# Binder mutations against ribosomal protein uS5

Target, small ribosomal subunit protein uS5 from the Parcubacteria group: MRREKPEFEQKLLDLARVTRVVKGGRRFRFRATLVIGDRKGKVGVGVAKGADVSDAIRKAYNDAKKSMINVKLSGNTISHDVEMKLGSAKILLKPASEGRGVIAGGAVRAVVDLAGVRDIVSKSIGNSNKLNVARATIEALKSLKAPRVKNEK

Starting design, an 86-residue minibinder: QSEDERLVEELGEEIEEGNGAYAIDRLQRNINSPAIARLLEEMVEEFAEEEEEEEEEEEEGEAFRLTYDNLEEALRRFFARRRRRQ

This is the structural model for those sequences.
């Protein structure tokens, strides 16, 4: 193992084989959609195509880094309800008490997990496109207001 | 190398033992492993072959997907087939 610790942890949301007909036959490429994050508020989503799965994942990682955000976490959860619509994707995020865990569908779950949210409830409506759902989730998290910091007792 | 190949075998065992959530978590944590990349590639190719009667798309041939939601079931089907050998 060399310098294998990547800057951000990653999760695969979607992987597909893309077929092209070219001179001399069929060519295959792979399209990967990734969520990346540090579990400390930083999270991003990327998508890319590659000649093989490793190539697609590497490119998707770099794509995700370009659009990372910093989420204003409230402990292990978020500070308030937020609803976000992006294209046909509509999601609702709600804070949850400590120990509740992540109640979320796949793409939402991957995003909030890598953002460092440990307790949250969500609902995803309509569009099942993983990329759009992940992007909507990121925009929702991006819109969060700063949590209260002066709460001592 | 052999650690990576053992990982793939362990995933197969874990999925068949009903520990799918654990197997998926391990797979996702090791997404940069060459063995995992090869596994995913084989899975996508098998699903693509099953849906090959679909019409060809010149630019967007996205007939087959492994997704966050279907990965556990895909793994189960993949390893069940491999175990039969026939």
């Amino acid at each position: 193992m060399r310098r294998e610790k990547p800057e951000f942890e990653q999760k695969l949301l979607d992987l597909a084989r893309v077929t092209r007909v070219v001179k001399g036959g069929r060519r295959f490429r792979f399209r990967a959609t990734l969520v990346i994050g540090d579990r400390k508020g930083k999270v991003g989503v990327g998508v890319a195509k590659g000649a093989d799965v490793s190539d697609a994942i590497r490119k998707a990682y770099n794509d995700a880094k370009k659009s990372m955000i910093n989420v204003k976490l409230s402990g292990n959860t978020i500070s308030h309800d937020v609803e976000m619509k992006l294209g046909s994707a509509k999601i609702l995020l709600k804070p949850a008490s400590e120990g509740r865990g992540v109640i979320a569908g796949g793409a939402v779950r991957a995003v909030v997990d890598l953002a460092g949210v440990r307790d949250i409830v969500s609902k995803s409506i309509g569009n099942s496109n993983k990329l759009n759902v992940a992007r909507a989730t990121i925009e929702a998290l991006k819109s969060l207001k700063a949590p209260r910091v002066k709460n001592e007792k | 190398q052999s650690e990576d190949e053992r990982l793939v075998e362990e995933l197969g065992e874990e999925i068949e033992e009903g520990n799918g959530a654990y197997a998926i978590d391990r797979l996702q944590r090791n997404i940069n492993s060459p063995a995992i990349a090869r596994l995913l590639e084989e899975m996508v190719e098998e699903f693509a072959e099953e849906e090959e009667e679909e019409e060809e798309e010149e630019e967007e041939g996205e007939a087959f997907r492994l997704t966050y939601d279907n990965l556990e079931e895909a793994l189960r089907r993949f390893f069940a087939r491999r175990r039969r050998r026939q």

The site centers on target strand residues Glu9 to Thr19, with Phe30, Arg31 and the helical Val53, Ile57 and Lys130. It mixes hydrophobic and basic side chains. All structures and binding changes here are computed, and none is confirmed by measurement.

Each variant is compared with the incumbent, the best design so far. Residues belong to the binder unless assigned to the target.

## 1. Ile31Leu/Arg82Leu

Ile31 sits in a loop and Arg82 in helix 4; the starting design has no reliable placement from which to read contacts. The pair is predicted to improve binding and becomes the incumbent. Leu31 nestles against target Gln10, Lys11, Leu12 and Ile57, while Leu82 makes no lasting contact. Leucine's shape may suit this patch, though neither mutation is isolated.

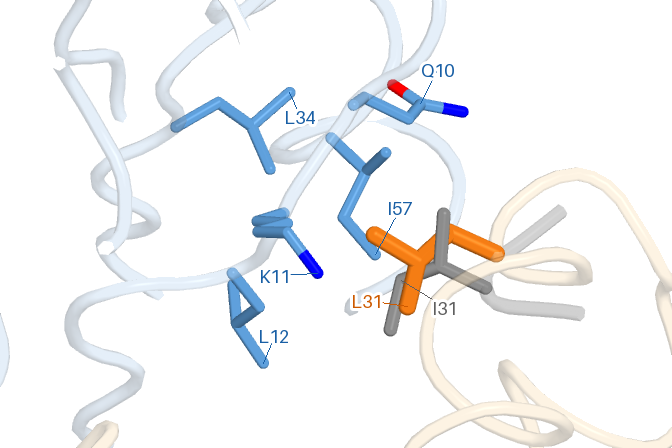
Ile31Leu beside target Gln10, Lys11, Leu12 and Ile57, with the old side chain gray, the new one orange and target residues blue. The close-ups each come from a single predicted structure, whose polar contacts are dashed; some don't hold up in repeat predictions, and the text doesn't count them.

## 2. Ala63Gln/Leu66Trp

In the loop after helix 3, Ala63 grazes target Arg17, and Leu66 meets target Leu15 through packing and a backbone hydrogen bond. This variant is a poorer predicted binder. Gln63 hydrogen-bonds to target Arg17 and Trp66 reaches target Leu12, but Leu31 and Leu40 lose contacts. The bulky indole may crowd them out.

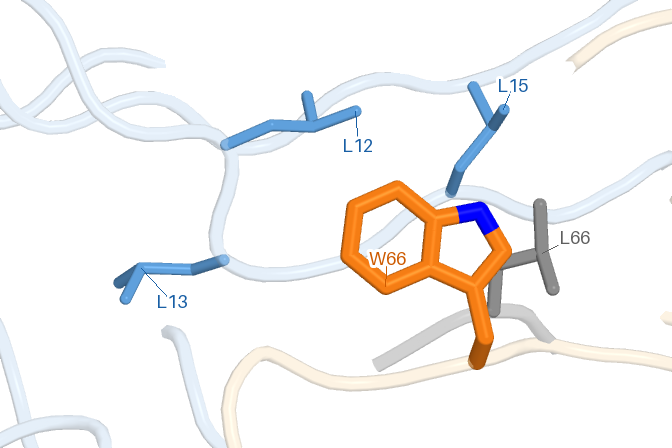
Leu66Trp with target Leu12, Leu13 and Leu15.

## 3. Val44Gln/Glu60Trp

Val44, in helix 3, rests against target Leu15, Arg17 and Phe30. Loop residue Glu60 touches target Arg20 and pairs with target Lys49. The mutations are expected to reduce affinity, and the binder's placement becomes uncertain. A polar amide may fit Val44's largely hydrophobic seat badly, although Trp60 could also be responsible.

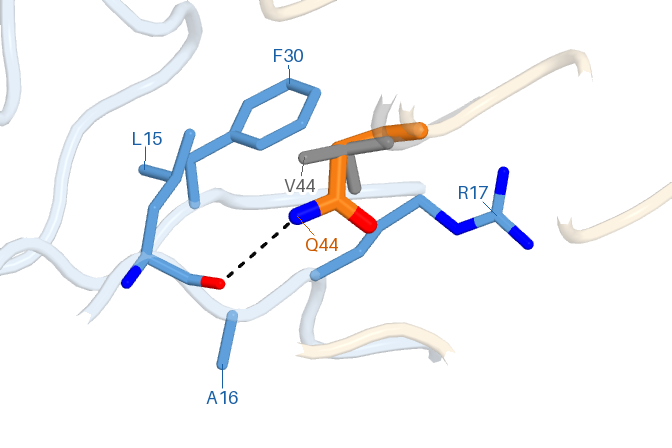
Val44Gln with target Leu15, Ala16, Arg17 and Phe30.

## 4. Phe64Met

Phe64, in the loop, only brushes target Leu15, Ala16 and Arg17. Methionine is predicted to impair binding. It makes no lasting contact, the binder shifts, and Glu60 and Glu62 lose their salt bridges. The ring perhaps helps hold the loop in shape.

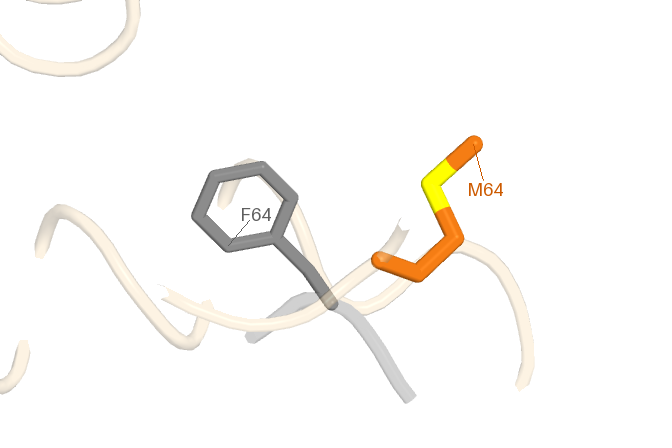
Phe64Met, with no target residue close enough to draw.

## 5. Leu40Trp/Glu52Leu

In helix 3, Leu40 contacts target Leu12 and Val53, and Glu52 pairs with target Arg17. The pair is predicted to diminish binding sharply, leaving no dependable pose. Oversized tryptophan is the likelier cause, since the salt bridge lies away from the hydrophobic center, but the effects are not separated.

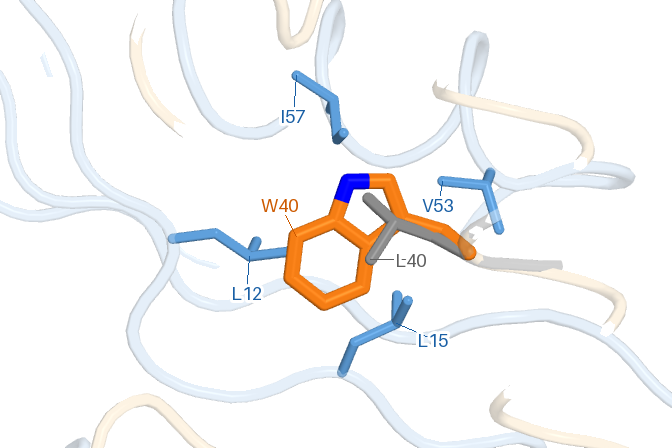
Leu40Trp with target Leu12, Leu15, Val53 and Ile57.

## 6. Glu62Val/Leu66Ile

Glu62 touches target Ala16 and forms a salt bridge with target Arg31; Leu66 lies against target Leu15. Predicted binding is essentially unchanged, so the incumbent stays. Ile66 preserves leucine's contacts, while Val62 gives up the bridge and Tyr68 leaves target Lys11. Leu40's new contact with target Leu15 and Ala63's backbone bond to target Arg17 may compensate.

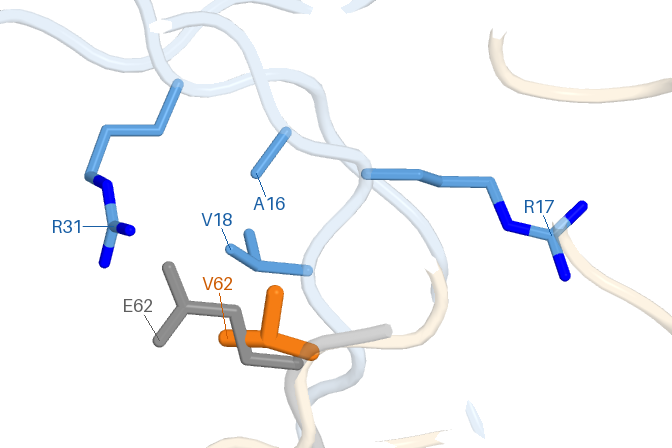
Glu62Val with target Ala16, Arg17, Val18 and Arg31.

## 7. Asn32Ala/Leu66Ile

Loop residue Asn32 hydrogen-bonds to target Gln10, and Leu66 holds target Leu15. The combination is expected to reduce affinity. Ile66 again keeps its contacts, whereas Ala32 only skims target Gln10. Losing a hydrogen bond with nothing in its place is the plausible cost.

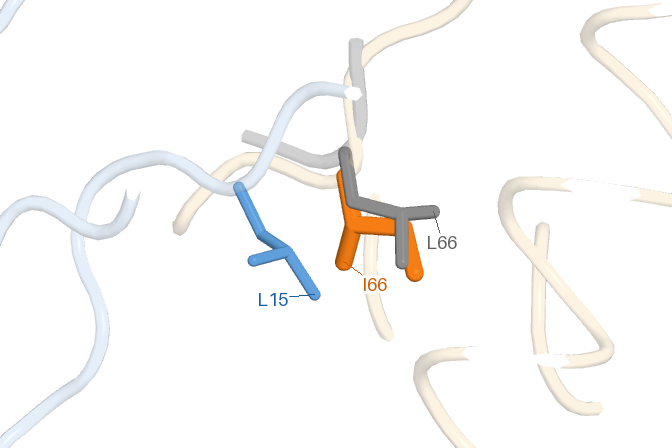
Leu66Ile with target Leu15.

## 8. Glu60Asp

Glu60 contacts target Arg20 and forms a salt bridge with target Lys49. Shortening it is predicted to boost binding, and this variant takes over as incumbent. Asp60 has no persistent target partner, so the contacts do not explain the gain.

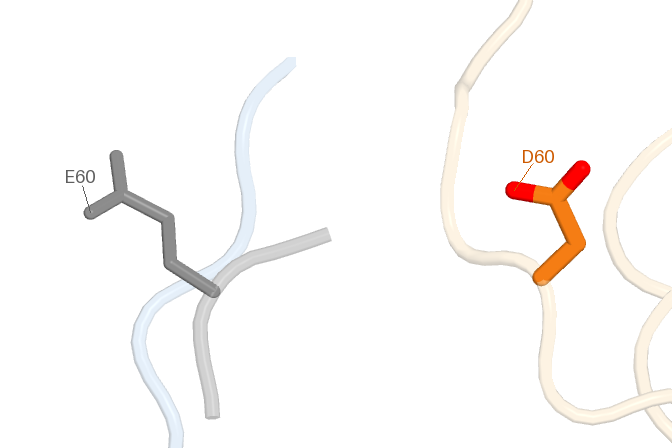
Glu60Asp, with the old binder laid onto the new pose and no target residue close enough to draw.

## 9. Glu55Gly/Arg65Asn

Both positions are in the loop. Glu55 has no regular target contact; Arg65 pairs with target Asp14 but sits near the like-charged target Arg31. The variant is a better predicted binder, and both mutations carry forward. Asn65 touches and hydrogen-bonds to target Asp14, and Glu41 gains a bond to target Val53's backbone. The neutral amide probably relieves repulsion, though Gly55, still out of contact, may help by loosening the loop.

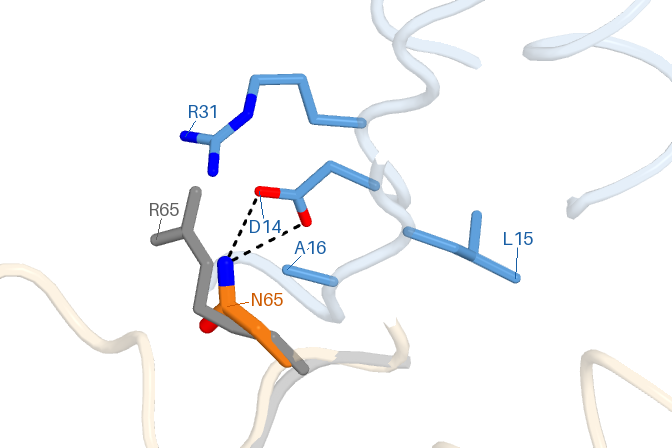
Arg65Asn with target Asp14, Leu15, Ala16 and Arg31.

## 10. Asp4Thr/Gln28Arg

Asp4, in helix 1, pairs with target Arg3. Gln28, in helix 2, lies against target Lys11 and Leu12 and hydrogen-bonds to the latter's backbone. These mutations are predicted to impair binding severely. Thr4 loses contact, and Arg28 merely grazes target Gln10. Both make the binder more positive, which likely suits this basic surface poorly.

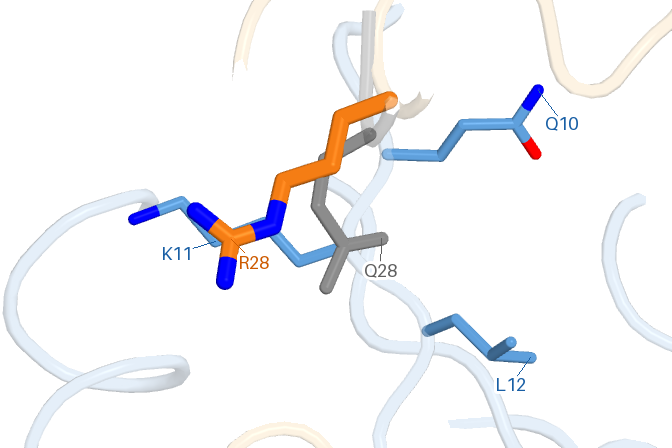
Gln28Arg with target Gln10, Lys11 and Leu12.

## 11. Leu31Arg/Thr67Glu

Leu31 occupies the patch around target Leu12 and Ile57, while loop residue Thr67 touches target Lys130. The result is a far poorer predicted binder with no trustworthy placement. Forcing a charge into Leu31's hydrophobic seat is a likely cause, though Glu67 may contribute.

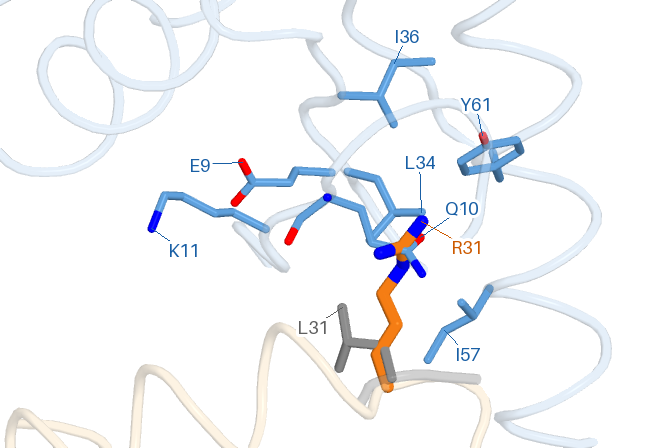
Leu31Arg laid onto the earlier design's pose, near target Gln10, Lys11, Leu34 and Ile57.

## 12. Glu41Asp/Glu49Tyr

In helix 3, Glu41 contacts target Phe30 and Val53 and bonds to the latter's backbone; Glu49 pairs with target Arg17. The pair is predicted to diminish binding. Asp41 retains only the packing with target Val53, Tyr49 finds no partner, and Val44 loses target Ala16. Glutamate's reach at 41 and charge at 49 may both matter.

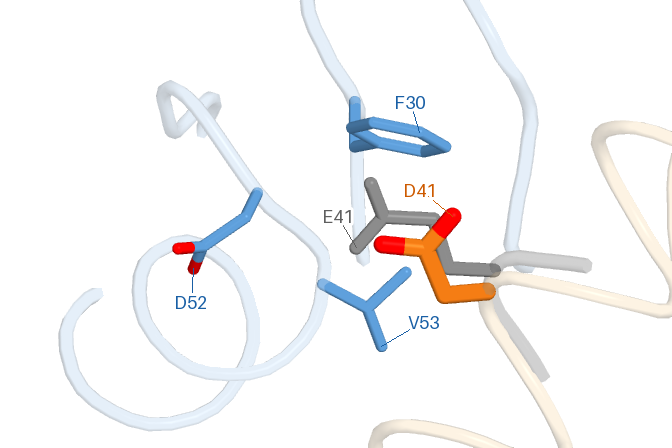
Glu41Asp with target Phe30, Asp52 and Val53.

## 13. Leu31Glu/Tyr68Met

Leu31 covers target Gln10, Lys11, Leu12 and Ile57. Loop residue Tyr68 contacts target Lys11, Leu13, Gly106 and Ala110, with a backbone bond to target Leu13. The mutations are expected to reduce affinity greatly. Glu31 gains hydrogen bonds but loses target Ile57, Met68 loses target Lys11, and Gln28 detaches from both its partners. Position 31 again appears to dislike charge, although the missing aromatic ring could also count.

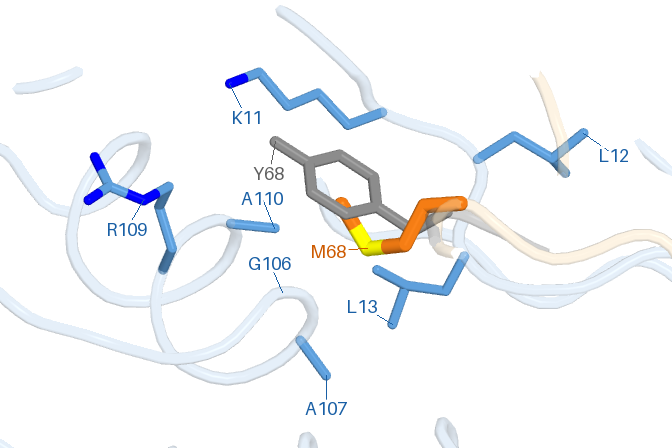
Tyr68Met with target Lys11, Leu13, Gly106 and Ala110.

## 14. Ala37Met/Glu41Leu

Ala37, in helix 3, touches target Ser54, and Glu41 meets target Phe30 and Val53. Together these are predicted to impair binding markedly. Both new side chains keep the packing, but Leu41 cannot hydrogen-bond to target Val53's backbone, and Leu31, Asn32 and Glu45 lose contacts. The missing bond or methionine's bulk may unseat the helix.

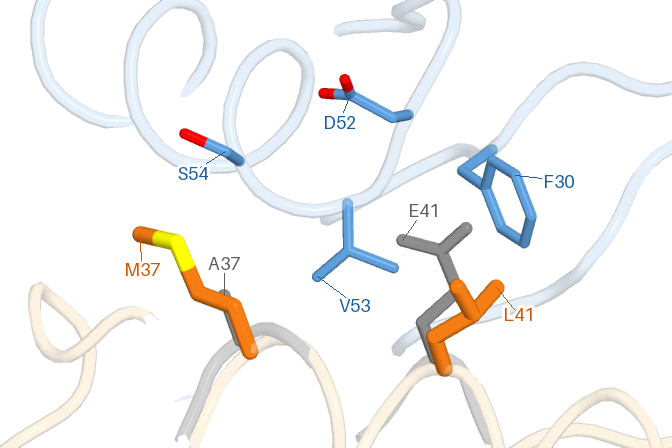
Glu41Leu and Ala37Met with target Phe30, Val53 and Ser54.

## 15. Glu62Pro/Leu66Glu

Glu62 pairs with target Arg31, and Leu66 grips target Leu15 by side chain and backbone. This is a much poorer predicted binder. Pro62 just brushes target Ala16, Glu66 loses contact, and Glu49, Asn65 and Thr67 lose interactions too. Since variant 6 tolerates losing the salt bridge, the charge at 66 or proline's rigidity more likely disrupts the strand pairing.

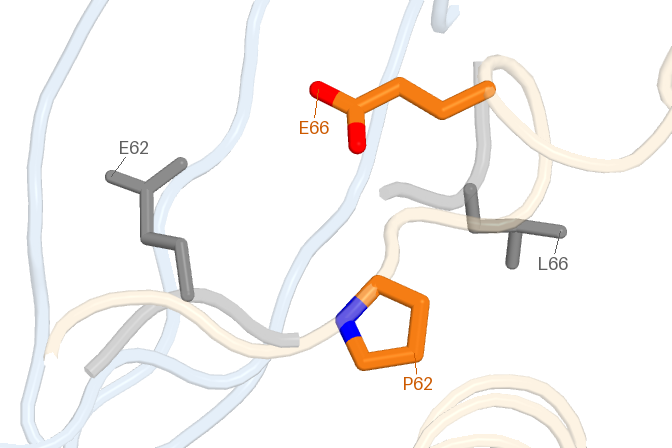
Glu62Pro and Leu66Glu, with the old binder laid onto the new pose and no target residue close enough to draw.

## 16. Asn32Tyr/Glu52Lys

Asn32 hydrogen-bonds to target Gln10, and Glu52 pairs with target Arg17. Expected affinity stays about level, and the incumbent remains. Both interactions disappear, but Tyr32 settles against target Arg3, Lys5 and Pro6. That packing may supply the compensation alanine lacks, and Glu52's bridge seems dispensable.

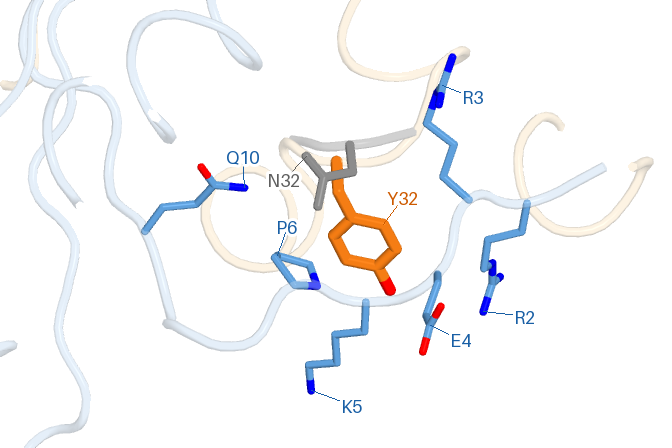
Asn32Tyr with target Arg3, Lys5, Pro6 and Gln10.

## 17. Glu3Met/Leu40Met

Glu3, in helix 1, grazes target Met1, and Leu40 now contacts target Val53. Predicted binding hardly moves, so neither mutation is kept. Met3 makes no lasting contact and Met40 switches to target Leu15; Ala37 picks up target Val53 as Glu41 loses its hydrogen bond. Flexible methionine seems to fit where tryptophan may not.

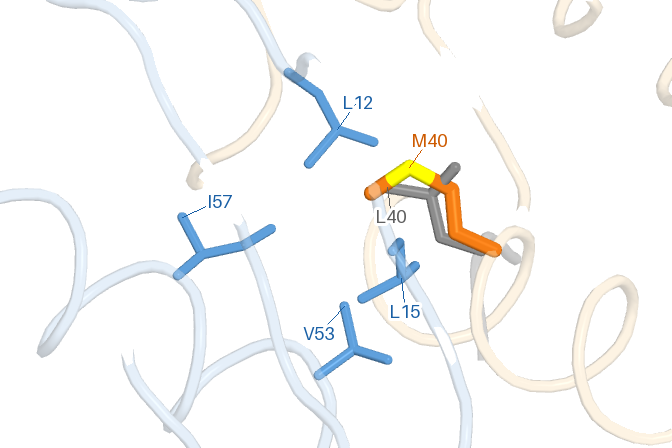
Leu40Met with target Leu12, Leu15, Val53 and Ile57.

## The final design

Variant 9 is the best overall, carrying Ile31Leu/Glu55Gly/Glu60Asp/Arg65Asn/Arg82Leu. It is a far better predicted binder than the start, with a confidently modelled interface.

Final sequence: QSEDERLVEELGEEIEEGNGAYAIDRLQRNLNSPAIARLLEEMVEEFAEEEEEEGEEEEDGEAFNLTYDNLEEALRRFFARLRRRQ

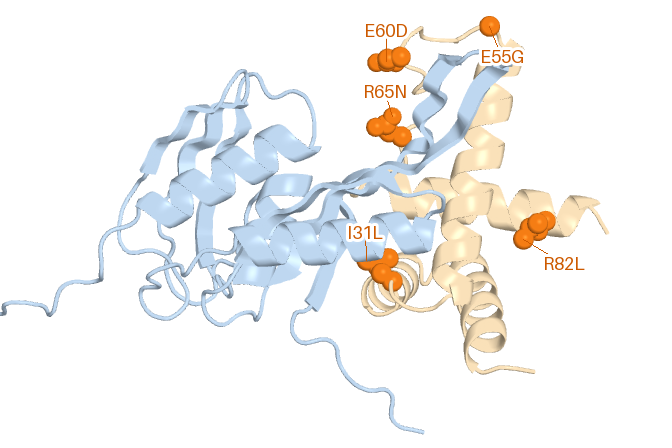
The final complex, with the target pale blue, the binder pale orange and side chains that differ from the start as orange spheres.

## What this target wants

Most mutations come in pairs, so single-position preferences are largely inferred. The predictions favor moderately sized hydrophobic side chains at the center: leucine at 31 against target Leu12 and Ile57, leucine or methionine at 40, valine at 44, and leucine or possibly isoleucine at 66. Leu66 and Tyr68 pair backbone to backbone with target Leu15 and Leu13, and Phe64 appears to support their loop.

Around this center, the predictions favor Gln28 and Glu41 reaching target backbone, a small Ala37, neutral Asn65 beside target Asp14, and aspartate over glutamate at 60. Asp4, Glu49, Glu57 and Asp69 complement the target's basic residues, while the bridges from 52 and 62 look negotiable.

The modelled outcomes argue against charge at 31 or 66, tryptophan at 40 or 66, a polar residue at 44, proline at 62, and arginine at 28 or 65.